Side-chain substitutions in a nanobody against a DUF6916 domain-containing protein

Target, from a Pseudomonadota bacterium: MIDQLQKNSFEPHLHTIFTIHPEGVEEPVEVTLVEVVGSESKAMTQFSALFKAAAGVFLPQGTYRIGHKQMGKHDLFLVPVVDTEGGADPLYQAAFSRLNNTNDKK

Starting nanobody (VHH): DVQLVESGGGVVQPGGSLRLSCVASGYTDSIYFAGWYRQAPGKEREKVAHINDKGSTNYADSAKGRFTISRDESKNTVYLQMNSLRPEDTAAYYCRALFDRDFYFYWGQGTLVTVSS

Folding the sequences together gives this model.
């Protein structure tokens, strides 16, 4: 991954479908980006993206190859999270936290 | 853009055979995962068979022993050989493929198979 993902890399694609292939699952699955929250400052980038899968889909914590028609292919670390609103659909979070580099030479 | 085009459909008598082809065009690299799906009138679309990037295959119960999915890696082509066809196999057949480039599923437009007695 040469280019770093930003909050605004995801924001245009809210409510669109991404594809992942969990290990041990025969068919790749589709998840929907449902939330992007966080902040970016001059010194720090800190945001998360939340994905919703269909009921019955289980993704253990780990790094997944994820694809999107516009964003292309990326590797994301996904963590299962609890839907505090009591929904039955599983949720998975990718969290991004880094110090910003003032030099844009990468 | 990637485009999937199915061919090989038609009208056949019960017990007959057909071979469907799904050809990818546009920017294409290795197929990561491909499958054949079908939708009969008034029914939901259902999986028939899939094949992954390692050549491993899986079949719906209705297709086992009669249908064979295969791929030609050199041509980015996926096939479905259908033998011992029955009237209940009558449906529109759709190819679905995921490419390593963008890791995103594409659908073909479908090819019609009619099995009539």
């Amino acid at each position: 991954m040469i280019d770093q993902l930003q909050k605004n890399s995801f924001e245009p694609h809210l409510h669109t479908i991404f594809t992942i292939h969990p290990e041990g699952v025969e068919e790749p699955v589709e998840v929907t980006l449902v939330e992007v929250v966080g902040s970016e400052s001059k010194a720090m980038t800190q945001f998360s993206a939340l994905f919703k899968a269909a009921a019955g889909v289980f993704l253990p914590q780990g790094t997944y190859r994820i694809g999107h028609k516009q964003m292309g292919k990326h590797d994301l670390f996904l963590v299962p999270v609890v839907d505090t609103e009591g929904g039955a659909d599983p949720l998975y979070q990718a969290a991004f936290s880094r110090l910003n580099n003032t030099n844009d030479k990468k | 853009d990637v485009q999937l085009v199915e061919s090989g459909g038609g009208v056949v008598q019960p017990g007959g055979s057909l071979r469907l082809s799904c050809v990818a065009s546009g920017y294409t690299d290795s197929i990561y995962f491909a499958g054949w799906y079908r939708q009969a009138p008034g029914k939901e679309r259902e999986k028939v068979a899939h094949i992954n990037d390692k050549g491993s295959t899986n079949y719906a119960d209705s297709a086992k022993g009669r249908f064979t999915i295969s791929r030609d890696e050199s041509k980015n082509t996926v096939y479905l050989q259908m033998n011992s066809l029955r009237p209940e196999d009558t449906a529109a057949y759709y190819c679905r493929a995921l490419f390593d480039r963008d890791f995103y599923f594409y659908w073909g437009q479908g090819t019609l198979v009619t099995v009539s007695s």

The target site combines strand residues, including Ile17, Thr19, Glu30, Arg65 to His68 and Lys73, with loop residues such as His21, Glu26 to Pro28 and Lys69. The nanobody's CDR3 covers the strands, while CDR1, CDR2 and framework Tyr37 meet the loop residues from His21 to Pro28. Numbering is sequential along each chain, not an antibody scheme.

All structures and effects on binding here are a prediction model's presumably sensible guesses, and none is measured. Substitutions are always in the nanobody, and each variant is built on and compared with the incumbent, the best design so far.

1. For p.Phe33His, the predicted effect is strongly negative. In CDR1, Phe33 rests against target Glu27 and Pro28, and with histidine no reliable complex emerges. A smaller, more polar ring probably makes a poorer partner for proline. The starting design remains the incumbent.

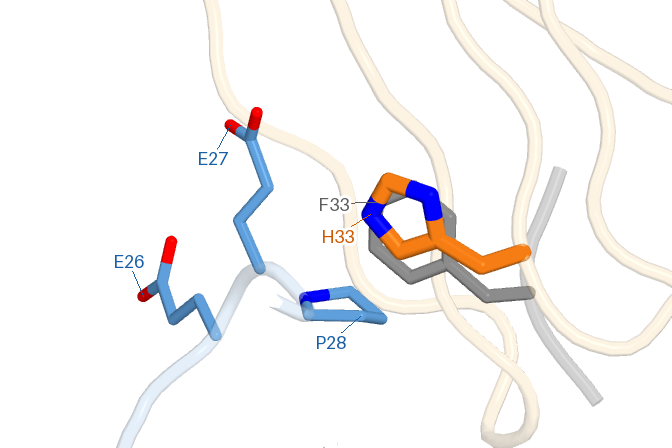
Substitution p.Phe33His near target Glu26, Glu27 and Pro28, with the old side chain gray, the new one orange and target residues blue. These views use one predicted model apiece and draw its polar contacts as dashes; the text counts only contacts that most of the models share.

2. The pair p.Phe33Leu + p.Asp100Ser is computed to be highly unfavorable and is dropped. It removes both the ring beside target Pro28 and the CDR3 carboxylate that forms a salt bridge with target Lys73. The variant cannot be placed with confidence, and either loss could be responsible.

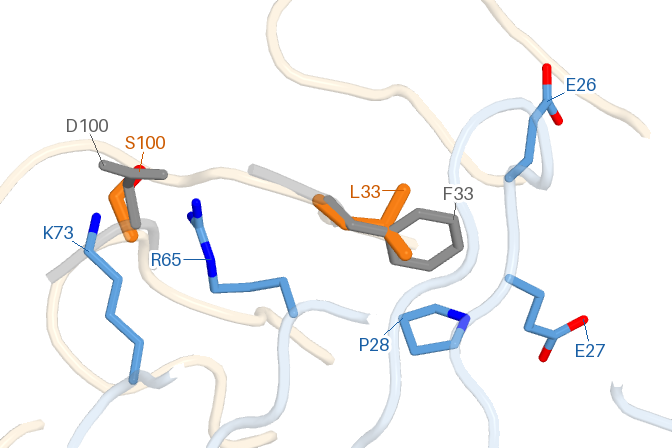
Substitutions p.Phe33Leu + p.Asp100Ser with target Glu26 to Pro28, Arg65 and Lys73.

3. With p.Phe105Trp, predicted binding is essentially unchanged. This CDR3 position keeps its contacts with target Thr19 and Pro28, and the larger indole also reaches Glu30. There seems to be room for it, but no clear benefit, so the incumbent stays.

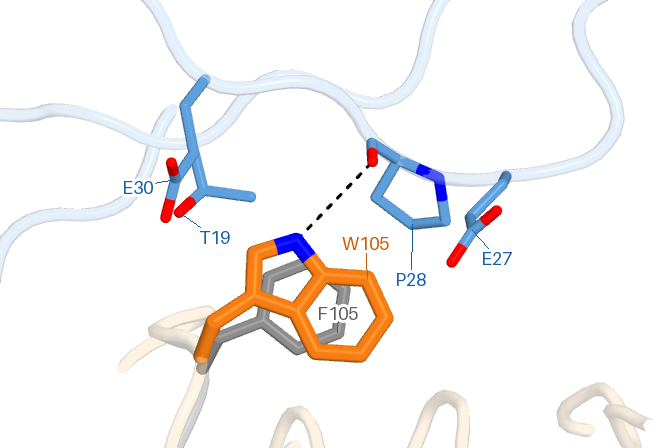
Substitution p.Phe105Trp with target Thr19, Glu27, Pro28 and Glu30.

4. The combination p.Phe33Ile + p.Asn58Asp sharply reduces predicted binding and is discarded. In CDR2, Asn58 hydrogen-bonds to target Glu26, which an aspartate might repel, while isoleucine lacks the flat face of Phe33. With no dependable model of the complex, both explanations are inferences.

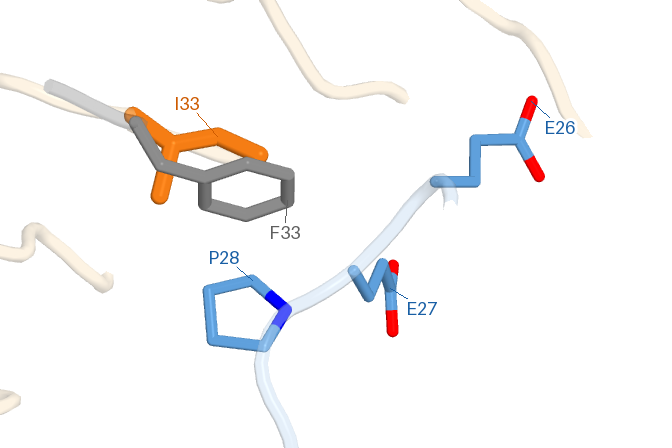
Substitution p.Phe33Ile beside target Glu26, Glu27 and Pro28.

5. For p.Tyr32Trp + p.Asp100Thr, the predicted effect is strongly negative. CDR1 gives up the tyrosine that hydrogen-bonds to target His21, and threonine cannot form a salt bridge with target Lys73. The binding geometry becomes uncertain, and neither substitution is kept.

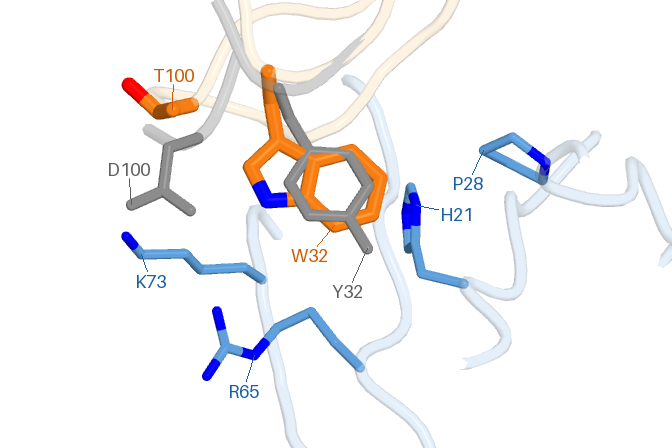
Substitutions p.Tyr32Trp + p.Asp100Thr with target His21, Pro28, Arg65 and Lys73.

6. On its own, p.Phe33Pro is computed to be very unfavorable. Proline removes the aromatic surface against target Glu27 and Pro28 and may also distort the backbone. No convincing complex results, so Phe33 stays.

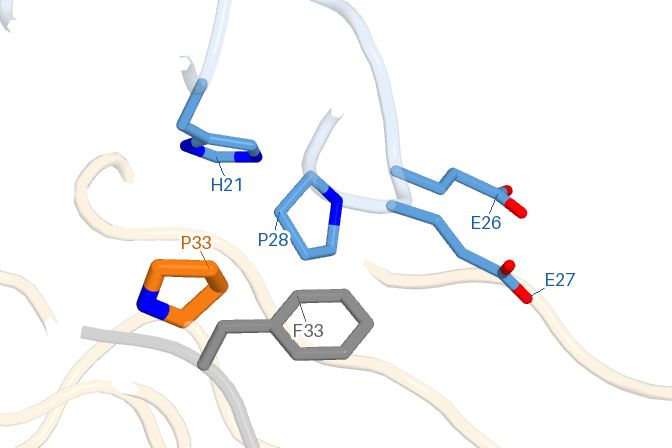
Substitution p.Phe33Pro with target His21 and Glu26 to Pro28.

7. With p.Tyr32Phe + p.Phe33Leu + p.Asp100Asn, predicted binding is reduced. The nanobody loses a hydroxyl near target His21, a ring against Pro28 and a charge opposite Lys73. Its placement is unreliable, so contacts cannot explain why the penalty is milder than in variant 2, which shares Leu33. The incumbent holds.

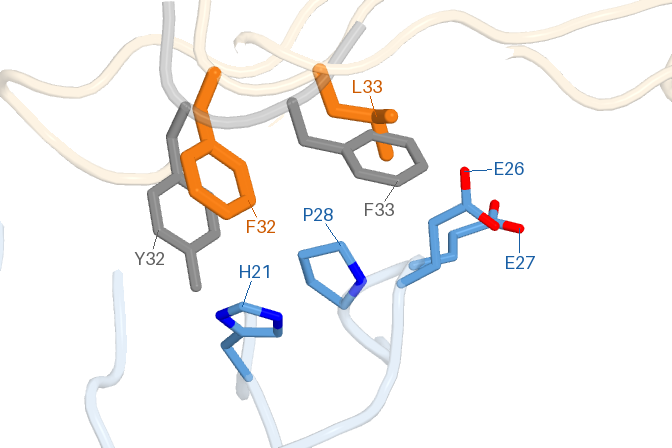
Substitutions p.Tyr32Phe + p.Phe33Leu with target His21 and Glu26 to Pro28.

8. The pair p.Asn52Met + p.Asp102Asn improves predicted binding and becomes the incumbent. In CDR2, Asn52 has no consistent partner, whereas methionine lies against target His21. In CDR3, Asp102 only grazes the target, whereas Asn102 makes a main-chain hydrogen bond to the backbone of target His68. Removing the charge may let the loop settle closer, but either substitution could supply the gain.

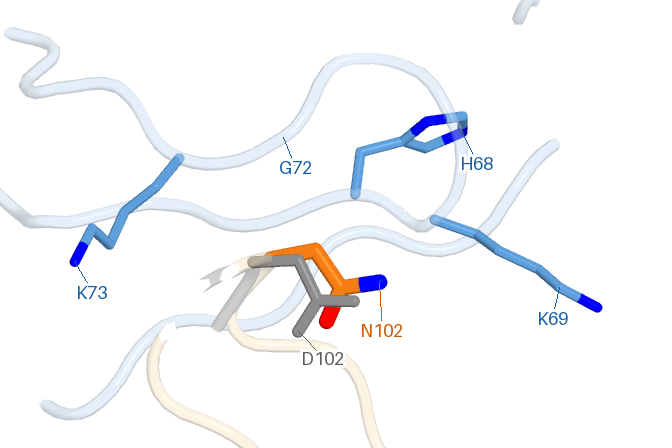
Substitution p.Asp102Asn with target His68, Lys69, Gly72 and Lys73.

9. For p.Arg101His, the predicted effect is about neutral. This CDR3 arginine just brushes target Lys73, and histidine is similarly peripheral to Gly72 and Lys73. The incumbent keeps Arg101.

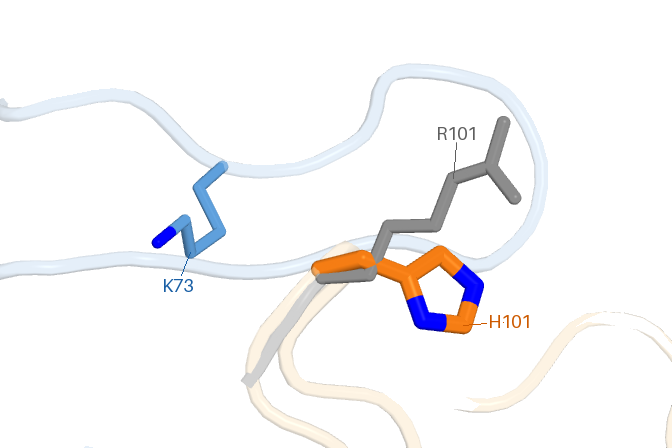
Substitution p.Arg101His near target Lys73.

10. Together, p.Thr28Ile + p.Tyr104Phe + p.Phe105Trp are computed to be favorable, and all are carried forward. In CDR3, Phe104 retains target His68 and Lys69 and adds Ile17, a plausible partner for a less polar ring. Trp105 leaves target Thr19 but hydrogen-bonds to the Pro28 backbone, as an indole NH can. Nanobody residue 28, in CDR1, has no stable contact either way. Elsewhere, Phe33 gains target His21, while Lys47 loses a salt bridge to target Glu27 and Asn58 its hydrogen bond to target Glu26. Since Trp105 alone is neutral in variant 3, it cannot simply take the credit.

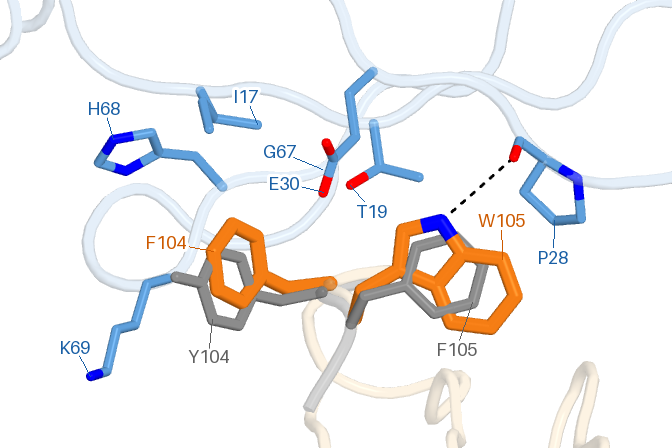
Substitutions p.Tyr104Phe + p.Phe105Trp with target Ile17, Thr19, Pro28, Glu30 and Gly67 to Lys69.

11. With p.Phe33Tyr + p.Trp105Leu, the predicted effect is negative, and the incumbent stands. Tyr33 holds target Glu27 and Pro28 but loses His21. Leu105 trades the hydrogen bond to target Pro28 for one from its backbone to Thr19. Although Tyr106 gains target Lys69, Leu98 loses target Thr19 and Phe103 loses Thr19 and Ile20, suggesting a less snug CDR3.

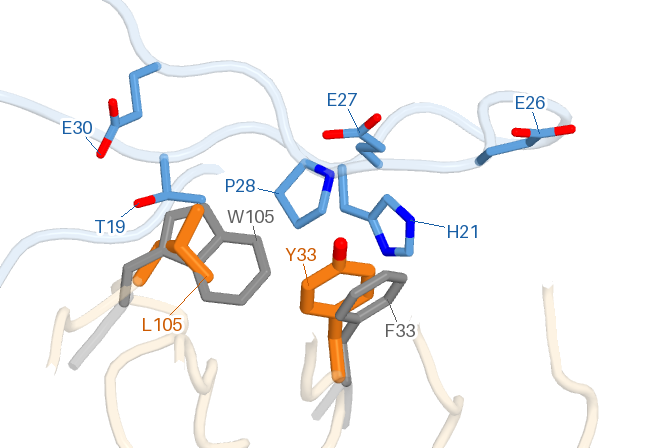
Substitutions p.Phe33Tyr + p.Trp105Leu with target Thr19, His21, Glu26 to Pro28 and Glu30.

12. The double reversion p.Asn102Asp + p.Trp105Phe reduces predicted binding and is not kept. The hydrogen bonds to the target backbone at His68 and Pro28 disappear, and Phe104 slips off target Ile17, among other shifts. Asn58 regains target Glu26, apparently without compensating. This supports Asn102, Trp105 or both in this setting.

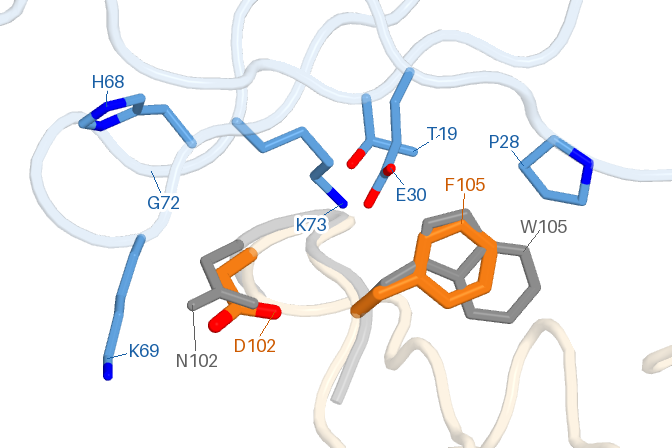
Substitutions p.Asn102Asp + p.Trp105Phe with target Thr19, Pro28, Glu30, His68, Lys69, Gly72 and Lys73.

13. The variant p.Phe103Gly + p.Tyr106Trp is computed to be highly unfavorable and is rejected. In CDR3, Phe103 nestles among target Thr19, Ile20, His21, Arg65, Gly67 and Lys73, while Tyr106 hardly reaches target Lys69. No trustworthy complex remains. Losing the central ring is the likelier cause, though it is not tested alone.

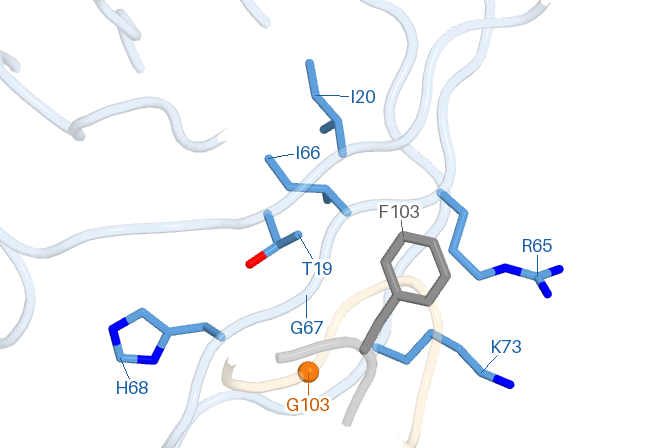
Substitution p.Phe103Gly laid onto the earlier design's pose, with target Thr19, Ile20, Arg65 to His68 and Lys73.

14. For p.Tyr32Phe + p.Leu98Met, predicted binding is greatly reduced. Phe32 still touches target His21 but cannot hydrogen-bond to it, and nanobody Phe33 and Met52 lose that histidine too. In CDR3, Met98 keeps leucine's partners, target Thr19 and Pro28, though Phe103 loses Thr19. New contacts with target Glu27 do not rescue it. The missing hydroxyl is the more obvious suspect, but methionine may contribute, and neither change is retained.

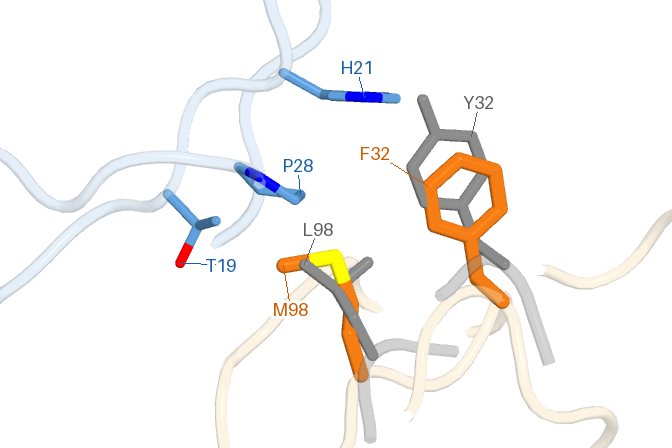
Substitutions p.Tyr32Phe + p.Leu98Met with target Thr19, His21 and Pro28.

15. With p.Arg101Ala, the predicted effect is negative, so arginine stays. Both residues merely skim target Lys73, and the contacts do not explain why alanine costs something when histidine does not.

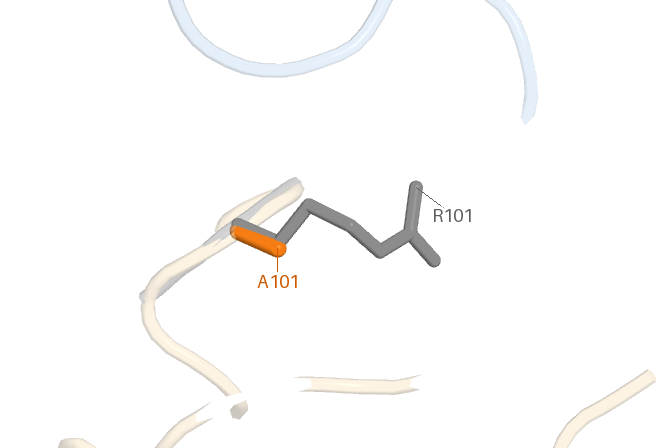
Substitution p.Arg101Ala, with no target residue close enough to draw.

16. The substitution p.Arg96Met is computed to be favorable and gives a new incumbent. This CDR3 position exchanges a salt bridge with target Glu30 for nonpolar contact with Pro28. Trp105 loses its hydrogen bond but gains target Thr19 and Val29, Lys47 meets target Glu27, and Phe103 stops packing against target Thr19. Closer packing around the proline plausibly outweighs the lost polar interactions.

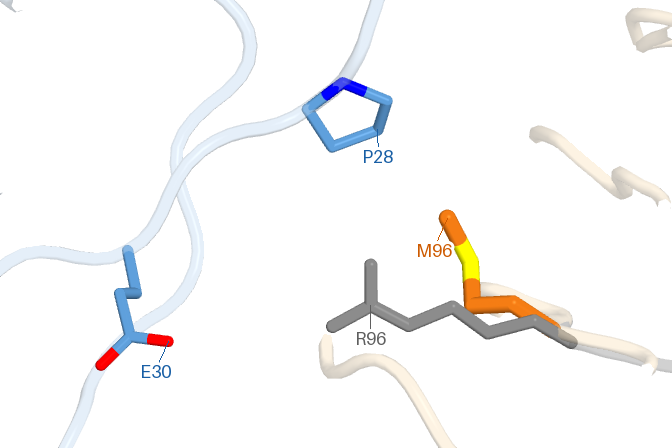
Substitution p.Arg96Met with target Pro28 and Glu30.

The best design overall is variant 16, carrying p.Thr28Ile + p.Asn52Met + p.Arg96Met + p.Asp102Asn + p.Tyr104Phe + p.Phe105Trp. Its predicted binding is greatly improved over the start, and its interface is modelled with confidence.

Final nanobody: DVQLVESGGGVVQPGGSLRLSCVASGYIDSIYFAGWYRQAPGKEREKVAHIMDKGSTNYADSAKGRFTISRDESKNTVYLQMNSLRPEDTAAYYCMALFDRNFFWYWGQGTLVTVSS

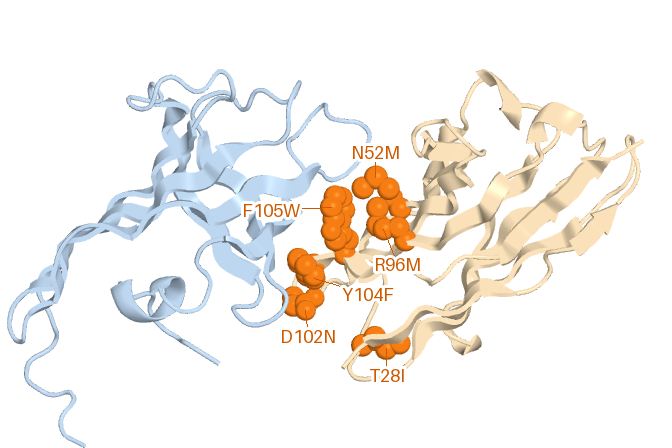
The whole final complex, with the target pale blue, the nanobody pale orange and side chains that differ from the start as orange spheres.

Against this target, the predictions favor aromatic and nonpolar binder side chains around target Pro28: Phe33, Met96, Leu98 and Trp105. They also favor Phe103 against the strands, Phe104 beside target Ile17, and Tyr32 and Met52 at target His21. On the polar side, Asp100 pairs with target Lys73, and neutral Asn102 bonds backbone to backbone with target His68. Among the gains, only that of Met96 is isolated by a single substitution.

The predictions argue against replacing binder Phe33 or trimming Arg101 to alanine. From combined substitutions only, they also disfavor losing the Tyr32 hydroxyl, the Asp100 charge or the Phe103 ring. The salt bridge to target Glu30 appears dispensable when a nonpolar side chain packs against Pro28 instead.